# Shaping a minibinder against a DUF1651 protein

The target is a DUF1651 domain-containing protein from Synechococcales, and the sequence used here may be just one domain of it.

Target sequence: MATQWWVRPRFDGGCDYVRLRLDGSPAADPAGNVEWIEGSHLPPQMPLLKKRLWFSAELAQRRQLQLQASGFEPSQPVF

The binding site combines a β-strand with nearby loops, and the binder is an 83-residue miniprotein.

Starting binder: QAEFEIYTPKGRLVLDEDGEPVLEIPNRSEILLENLRPIFKIYRKDPKKGRKLLEDYLERVKRELDPEDVERARAIAEEELSQ

Structure prediction before any mutation:
């Protein structure tokens, strides 16, 4: 999978989002090849980008479990 | 010394509490400019609409990001729009 989304609803009707981009390369990069983007989206405003991090594939898997524990669910893109 | 740091072209590689490498992006101004760039494009076509969008977005930054990011976003906007 090249891109994955995690979304958690907010009380104001918007959401928190995390988007991961897997570069699709079979070769592991020790410096991290998973782009991890965090933000929030509150329509009709434009999305807010908060953080961009790069993780190893192993760390990204563990962080996704933490997202799920925090109430995030897999989602279609929200913008 | 318990911390391990490596600088890369994308940013600074550090170890978290679990000993896992995390690439930190050091340039907060670039993140904020990425948020602001679409608003600046609208402002150039329609300054009244663009100003309203900018004001709304800065209030959101104030609520959701650190105080230092708010000051950076204001400075970026003031410099871009001070013509």
């Amino acid at each position: 999978m090249a891109t994955q989304w995690w979304v958690r609803p907010r009380f104001d009707g918007g959401c928190d989002y995390v988007r991961l981009r897997l570069d699709g390369s079979p070769a592991a990069d020790p410096a991290g090849n998973v782009e991890w983007i965090e933000g929030s989206h509150l329509p009709p405003q434009m999305p807010l980008l908060k953080k961009r991090l790069w993780f190893s594939a192993e760390l990204a898997q563990r962080r996704q479990l933490q997202l799920q524990a925090s109430g995030f669910e897999p989602s279609q893109p929200v913008f | 010394q318990a911390e391990f740091e490596i600088y890369t072209p994308k940013g600074r590689l550090v170890l978290d509490e679990d000993g896992e490498p995390v690439l930190e992006i050091p340039n907060r101004s670039e993140i904020l400019l990425e948020n602001l760039r679409p608003i600046f494009k609208i402002y150039r076509k329609d300054p009244k609409k663009g100003r309203k969008l900018l004001e709304d977005y800065l209030e959101r930054v104030k609520r959701e990001l650190d105080p230092e990011d708010v000051e950076r976003a204001r400075a970026i906007a003031e410099e871009e729009l001070s013509q």

Initially, the binder's third strand pairs with the target's backbone at Trp54. Its first helix lies over target Met46, Leu49 and Arg52, while its second reaches target Ser40, Gln45 and Lys50. All structures and outcomes here come from computer prediction, not from laboratory measurement. Each mutant is built on, and compared with, the current lead, meaning the best binder so far.

## The first helix, the pairing strand and nearby loops

Ile31Thr, in the first helix, ranks worse than the starting binder. Ile31 packs against target Leu49 and Arg52, whereas the threonine mutant cannot be placed reliably on the target. A smaller, more polar side chain probably covers this patch less well.

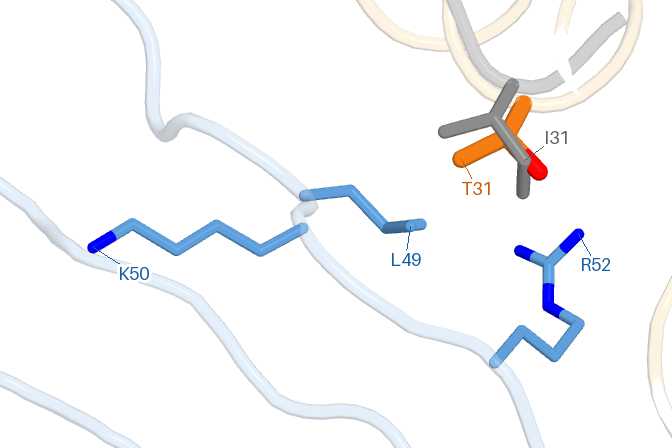
Ile31Thr near target Leu49, Lys50 and Arg52, with the old side chain gray, the new one orange and target residues blue. Dashes in these pictures mark polar contacts in a single prediction; a bond that most other predictions lack is treated as absent in the text.

Pro26Ala, in the loop after the third strand, improves the modelled interface and becomes the current lead. The proline has no stable contact, and the alanine only brushes target Arg52. Elsewhere, binder Glu17 and Asp18 gain salt bridges to target Lys51 and Arg63, respectively, and binder Ile25 reaches target Glu35. Removing proline's backbone constraint may let the neighbouring segment settle.

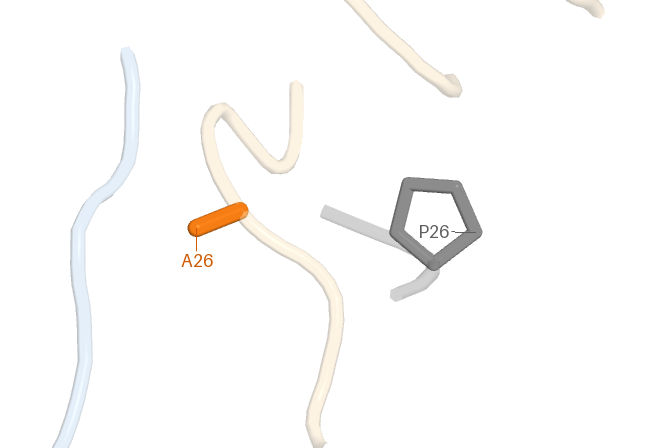
Pro26Ala, with the old binder overlaid on the new pose and no target residue near enough to draw.

Ile25Glu, on the third strand, is predicted to be harmless but brings no gain, so it is not kept. Glutamate retains the backbone hydrogen bond to target Arg52 and the packing on target Arg52 and Trp54, but loses target Glu35 and Leu53. The new salt bridges also disappear, perhaps offset by fresh contacts from binder Lys10 and Asp56.

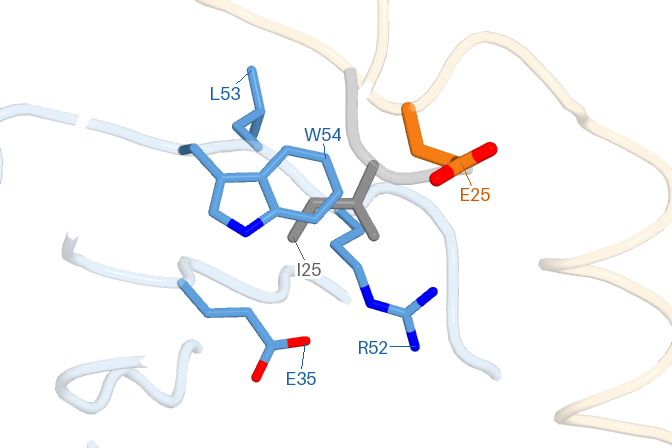
Ile25Glu beside target Glu35, Arg52, Leu53 and Trp54.

With Glu24Asp/Ile31Lys, predicted affinity decreases sharply. Strand position 24 touches target Leu53 with either acid. In the helix, Ile31 spans target Leu49, Lys50, Lys51 and Arg52, but lysine reaches only Leu49, and binder Arg28 loses its hydrogen bond to the backbone of target Lys50. A positive charge beside three basic residues is the likelier culprit, although the substitutions are not separated.

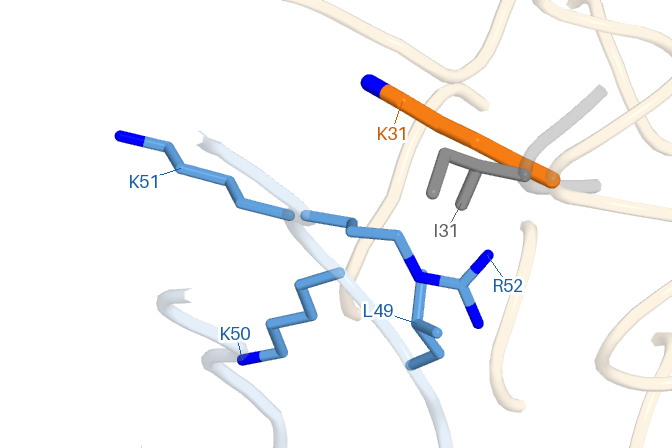
Ile31Lys against target Leu49, Lys50, Lys51 and Arg52.

The loop substitution Lys10Glu ranks worse. Lys10 forms a salt bridge with target Asp29, hydrogen-bonds to the backbone of target Gly32 and packs on target Trp54. Glutamate holds none of these, the binder shifts, and its residues 16 to 18 lose their salt bridges. Repulsion from target Asp29 is a plausible cause.

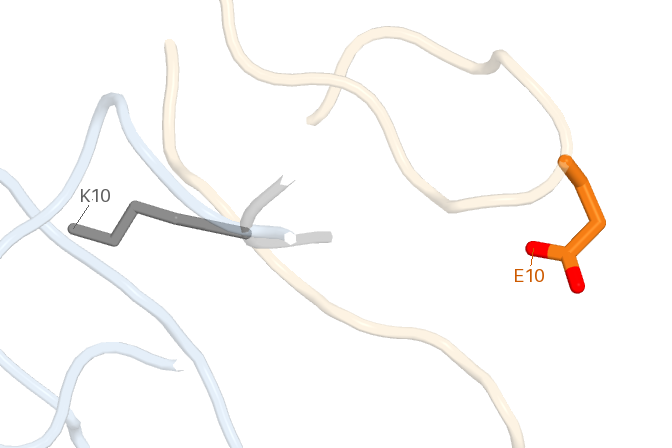
Lys10Glu, with the old binder superimposed on the new pose and no target residue within drawing range.

Val22Ile/Glu24His, both on the third strand, greatly increases predicted affinity and becomes the current lead, carrying Ala26 forward. Val22 packs on target Leu53 and Phe55, whereas Ile22 only grazes the surface. Glu24 touches target Leu53, but His24 hydrogen-bonds to target Asp29, packs on it and on target Trp54, and pairs backbone to backbone with Trp54.

Binder Pro21 now meets target Pro30 and Ala31, binder Leu23 meets target Leu53, and binder Lys10 lets go of target Gly32 and Trp54. The strand seems to have slipped into a new register, that is, a new alignment with its partner. Histidine should suit an aspartate neighbour better than glutamate does, but neither substitution can take sole credit.

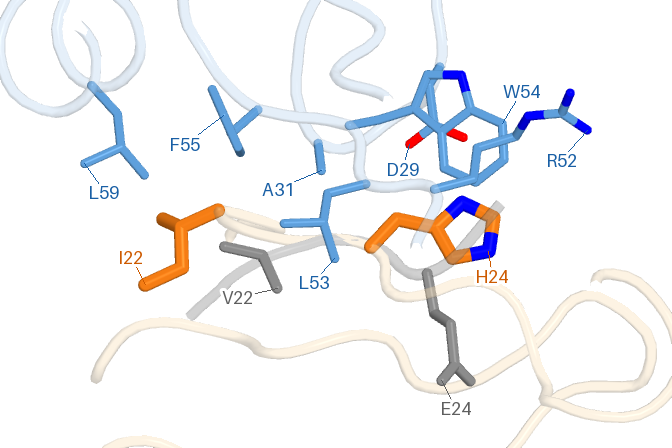
Val22Ile/Glu24His among target Asp29, Ala31, Leu53, Trp54 and Phe55.

Leu23Gly, on the same strand, is predicted to be very harmful. Leucine packs on target Leu53 and Phe55, while glycine makes only glancing contact with target Ala31, Trp54 and Phe55. Losing the side chain probably uncovers this hydrophobic patch and loosens the strand.

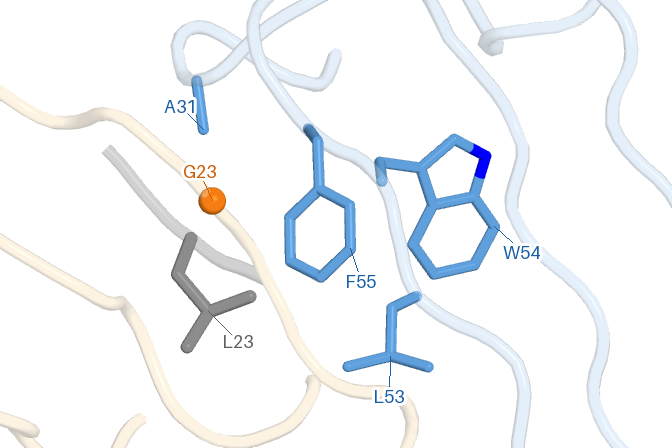
Leu23Gly with target Ala31, Leu53, Trp54 and Phe55.

Leu23Gly/Arg37Pro also ranks far below the current lead. Glycine again gives up the leucine's packing, and binder Ile39 loses target Met46. Position 37 has no lasting target contact as either residue, though proline could distort the first helix. Since Leu23Gly alone causes a large drop, the proline's share is unclear.

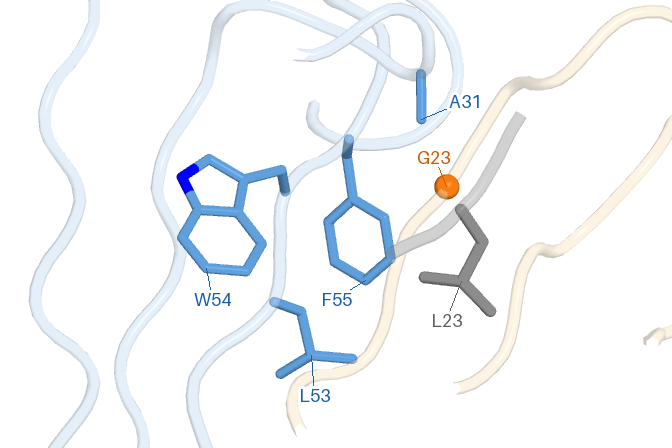
Leu23Gly in the double mutant, near target Ala31, Leu53, Trp54 and Phe55.

## The helical face

With Arg60Phe/Leu65Phe, the modelled interface deteriorates severely. Arg60, in the second helix, hydrogen-bonds to target Ser40 and Gln45 and to the backbones of target Ser40 and Met46. Leu65, in the following loop, rests on target Lys50. The mutant has no dependable pose. Phenylalanine cannot supply arginine's hydrogen bonds, and extra bulk at position 65 may contribute too.

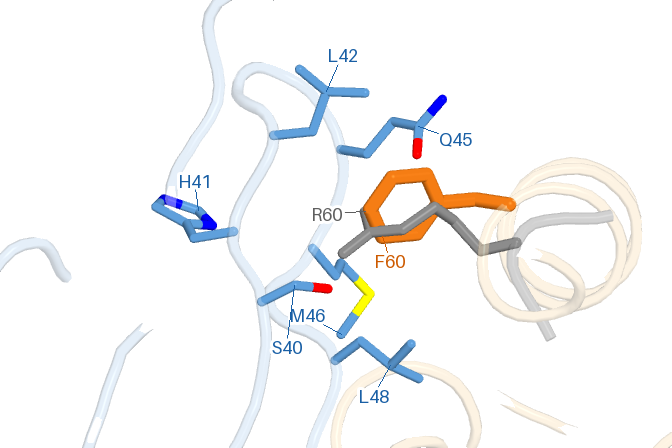
Arg60Phe overlaid on the earlier pose, near target Ser40, Gln45, Met46 and Leu48.

Pro38Gln, in the first helix, decreases predicted affinity. Both residues pack on target Met46, but binder Arg60 loses its hydrogen bond to that methionine's backbone, while binder Asp56 picks up target Gln45. The compact, nonpolar proline may seat this target loop better than a flexible amide does.

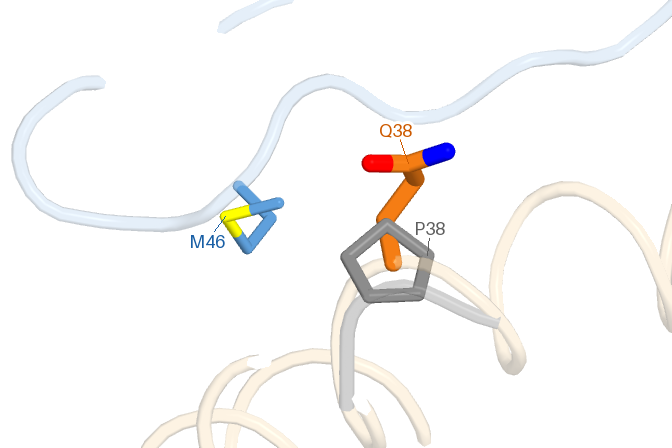
Pro38Gln next to target Met46.

Asn35Arg/Ile39Val, also in the first helix, ranks much worse. Asn35 packs on target Leu49 and hydrogen-bonds to its backbone, and Ile39 packs on target Met46. The mutant yields no trustworthy pose. Arginine may be too long to replace the short amide, and valine too short to reach the methionine.

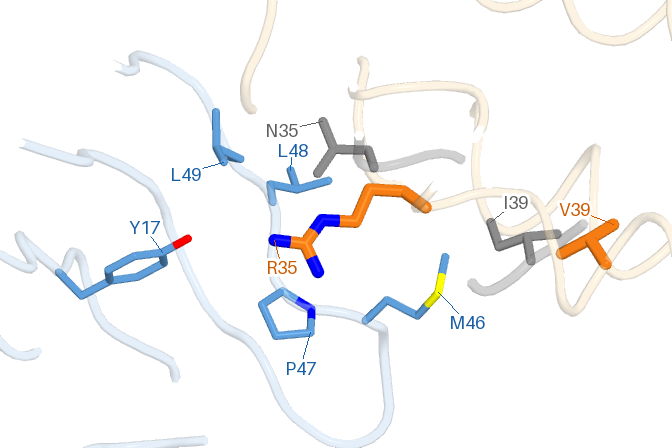
Asn35Arg/Ile39Val around target Tyr17, Met46, Pro47, Leu48 and Leu49.

## Across the strand and both helices

Predicted affinity falls steeply with Ile22Val/Ile31Ala, and again no pose can be assigned with confidence. Ile22 touches the target only lightly, whereas Ile31 covers target Leu49 through Arg52. The alanine is the stronger suspect, because threonine and lysine at position 31 also accompany losses, though reverting position 22 may matter as well.

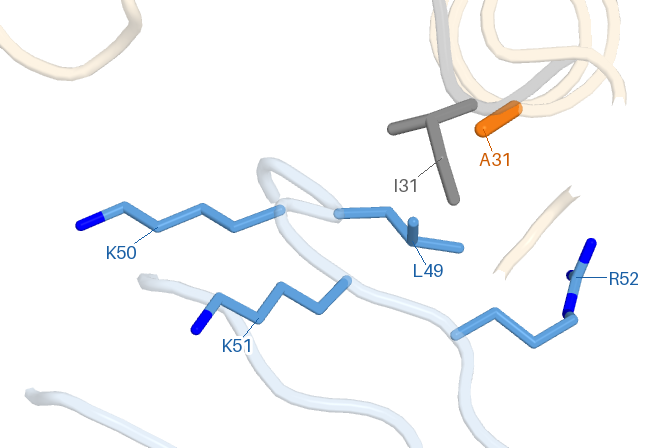
Ile31Ala facing target Leu49, Lys50, Lys51 and Arg52.

Leu53Met, in the binder's second helix, is predicted to be strongly harmful. The leucine skims target Met46, and the methionine packs against it more fully. However, binder Pro21 loses target Pro30 and Ala31, and binder Leu23 trades its packing on target Leu53 for a backbone bond to target Trp54. This suggests a return to the earlier register, although the local contacts do not explain why.

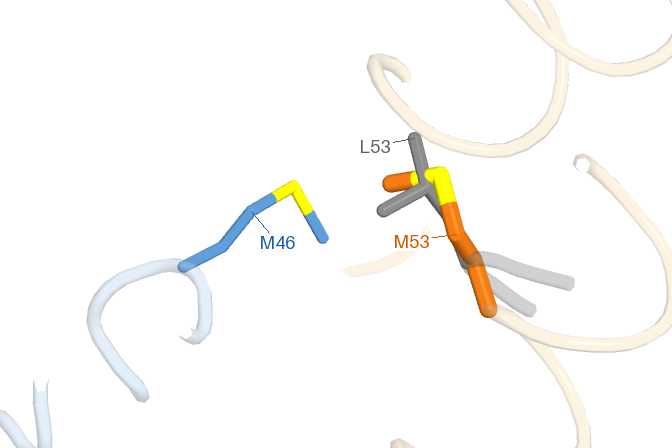
Binder Leu53Met beside target Met46.

Pro21Lys/Ile25Glu ranks below the current lead. Pro21, just before the strand, packs on target Pro30 and Ala31, while lysine merely grazes target Phe55, Ser56 and Leu59. Position 25 keeps its contact with target Leu53, but binder His24 loses target Asp29. Ile25Glu is harmless in the earlier lead, which points tentatively to the loss of proline's snug fit.

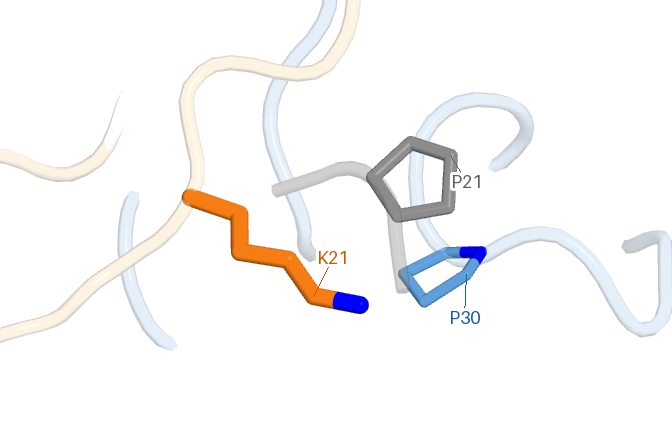
Pro21Lys near target Pro30, with the old binder overlaid on the new pose.

The modelled interface deteriorates markedly with His24Ile/Ala26Gly. Isoleucine packs on target Leu53 but loses histidine's contacts with target Asp29 and Trp54. Ala26 by now pairs with the backbone of target Arg52 and packs on target Arg52 and Trp54, whereas glycine holds no stable contact. Binder Pro21 and Leu23 lose packing too, so the substitutions together probably unseat the strand.

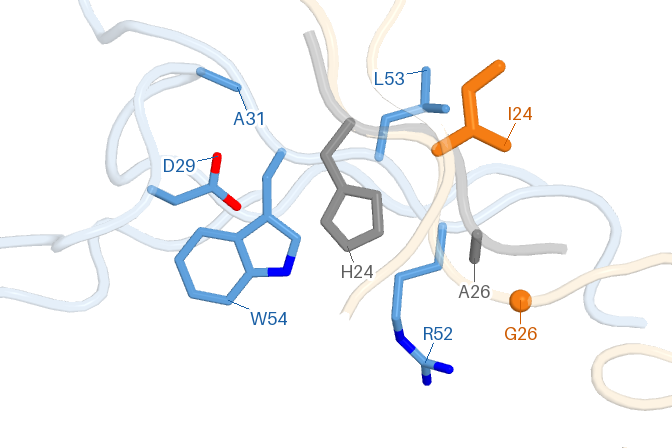
His24Ile/Ala26Gly with target Asp29, Ala31, Arg52, Leu53 and Trp54.

Arg60Ile/Glu64Gln, in the second helix, is predicted to be harmful. Isoleucine replaces arginine's hydrogen bonds with packing on target Leu48. Glu64 forms salt bridges with target Arg10 and Lys50 and a hydrogen bond with target Ser40, but neutral glutamine only brushes target Gln45. New contacts from binder Lys10 and Glu30 apparently cannot make up for the lost polar network.

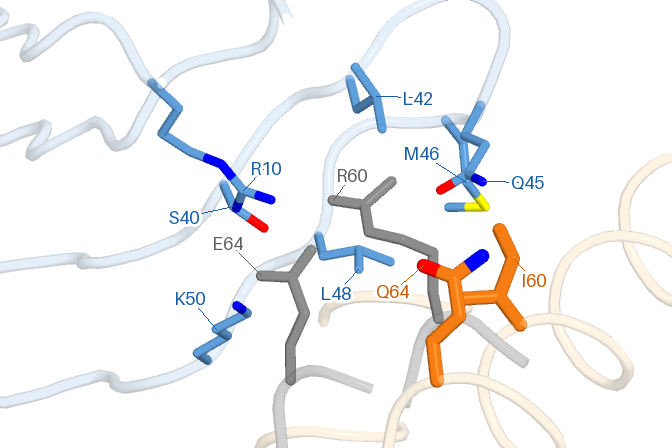
Arg60Ile/Glu64Gln among target Arg10, Ser40, Gln45, Met46, Leu48 and Lys50.

## What the target asks of a binder

The best design carries Val22Ile/Glu24His/Pro26Ala. It ranks far better than the starting binder, and its interface is predicted with confidence.

Final binder: QAEFEIYTPKGRLVLDEDGEPILHIANRSEILLENLRPIFKIYRKDPKKGRKLLEDYLERVKRELDPEDVERARAIAEEELSQ

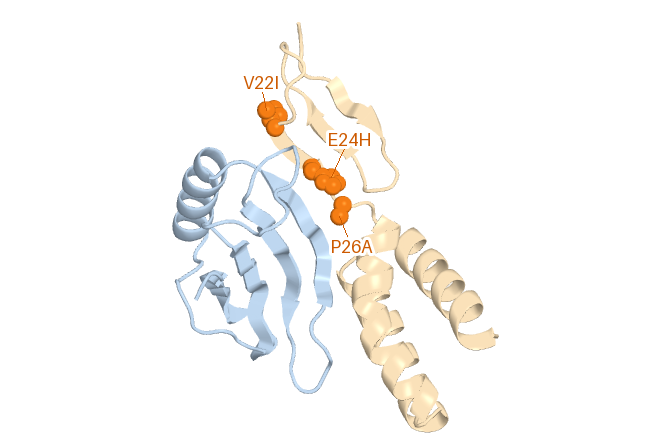
The final complex, with the target pale blue, the binder pale orange and the changed side chains as orange spheres.

Along the strand, the predictions favor backbone pairing from binder positions 24 and 26 to target Trp54 and Arg52. That arrangement goes with a histidine at 24 bonding to target Asp29, an alanine at 26, a proline at 21 against target Pro30 and Ala31, and a hydrophobic side chain at 23 over target Leu53 and Phe55. Position 25 appears more tolerant.

On the helices, they favor a bulky aliphatic residue at binder position 31, a short amide at 35 for the backbone of target Leu49, and Pro38 and Ile39 against target Met46. Binder Arg60 supplies hydrogen bonds around target Ser40 and Gln45, and binder Glu64 supplies negative charge for target Arg10 and Lys50. Much of this evidence comes from paired substitutions, so individual roles remain inferences.

The predictions argue against glycine in the pairing segment, small or charged residues at position 31, hydrophobic replacements for Arg60, and negative charge facing target Asp29. They also caution against added packing, as with binder Met53, that comes at the expense of the strand's alignment.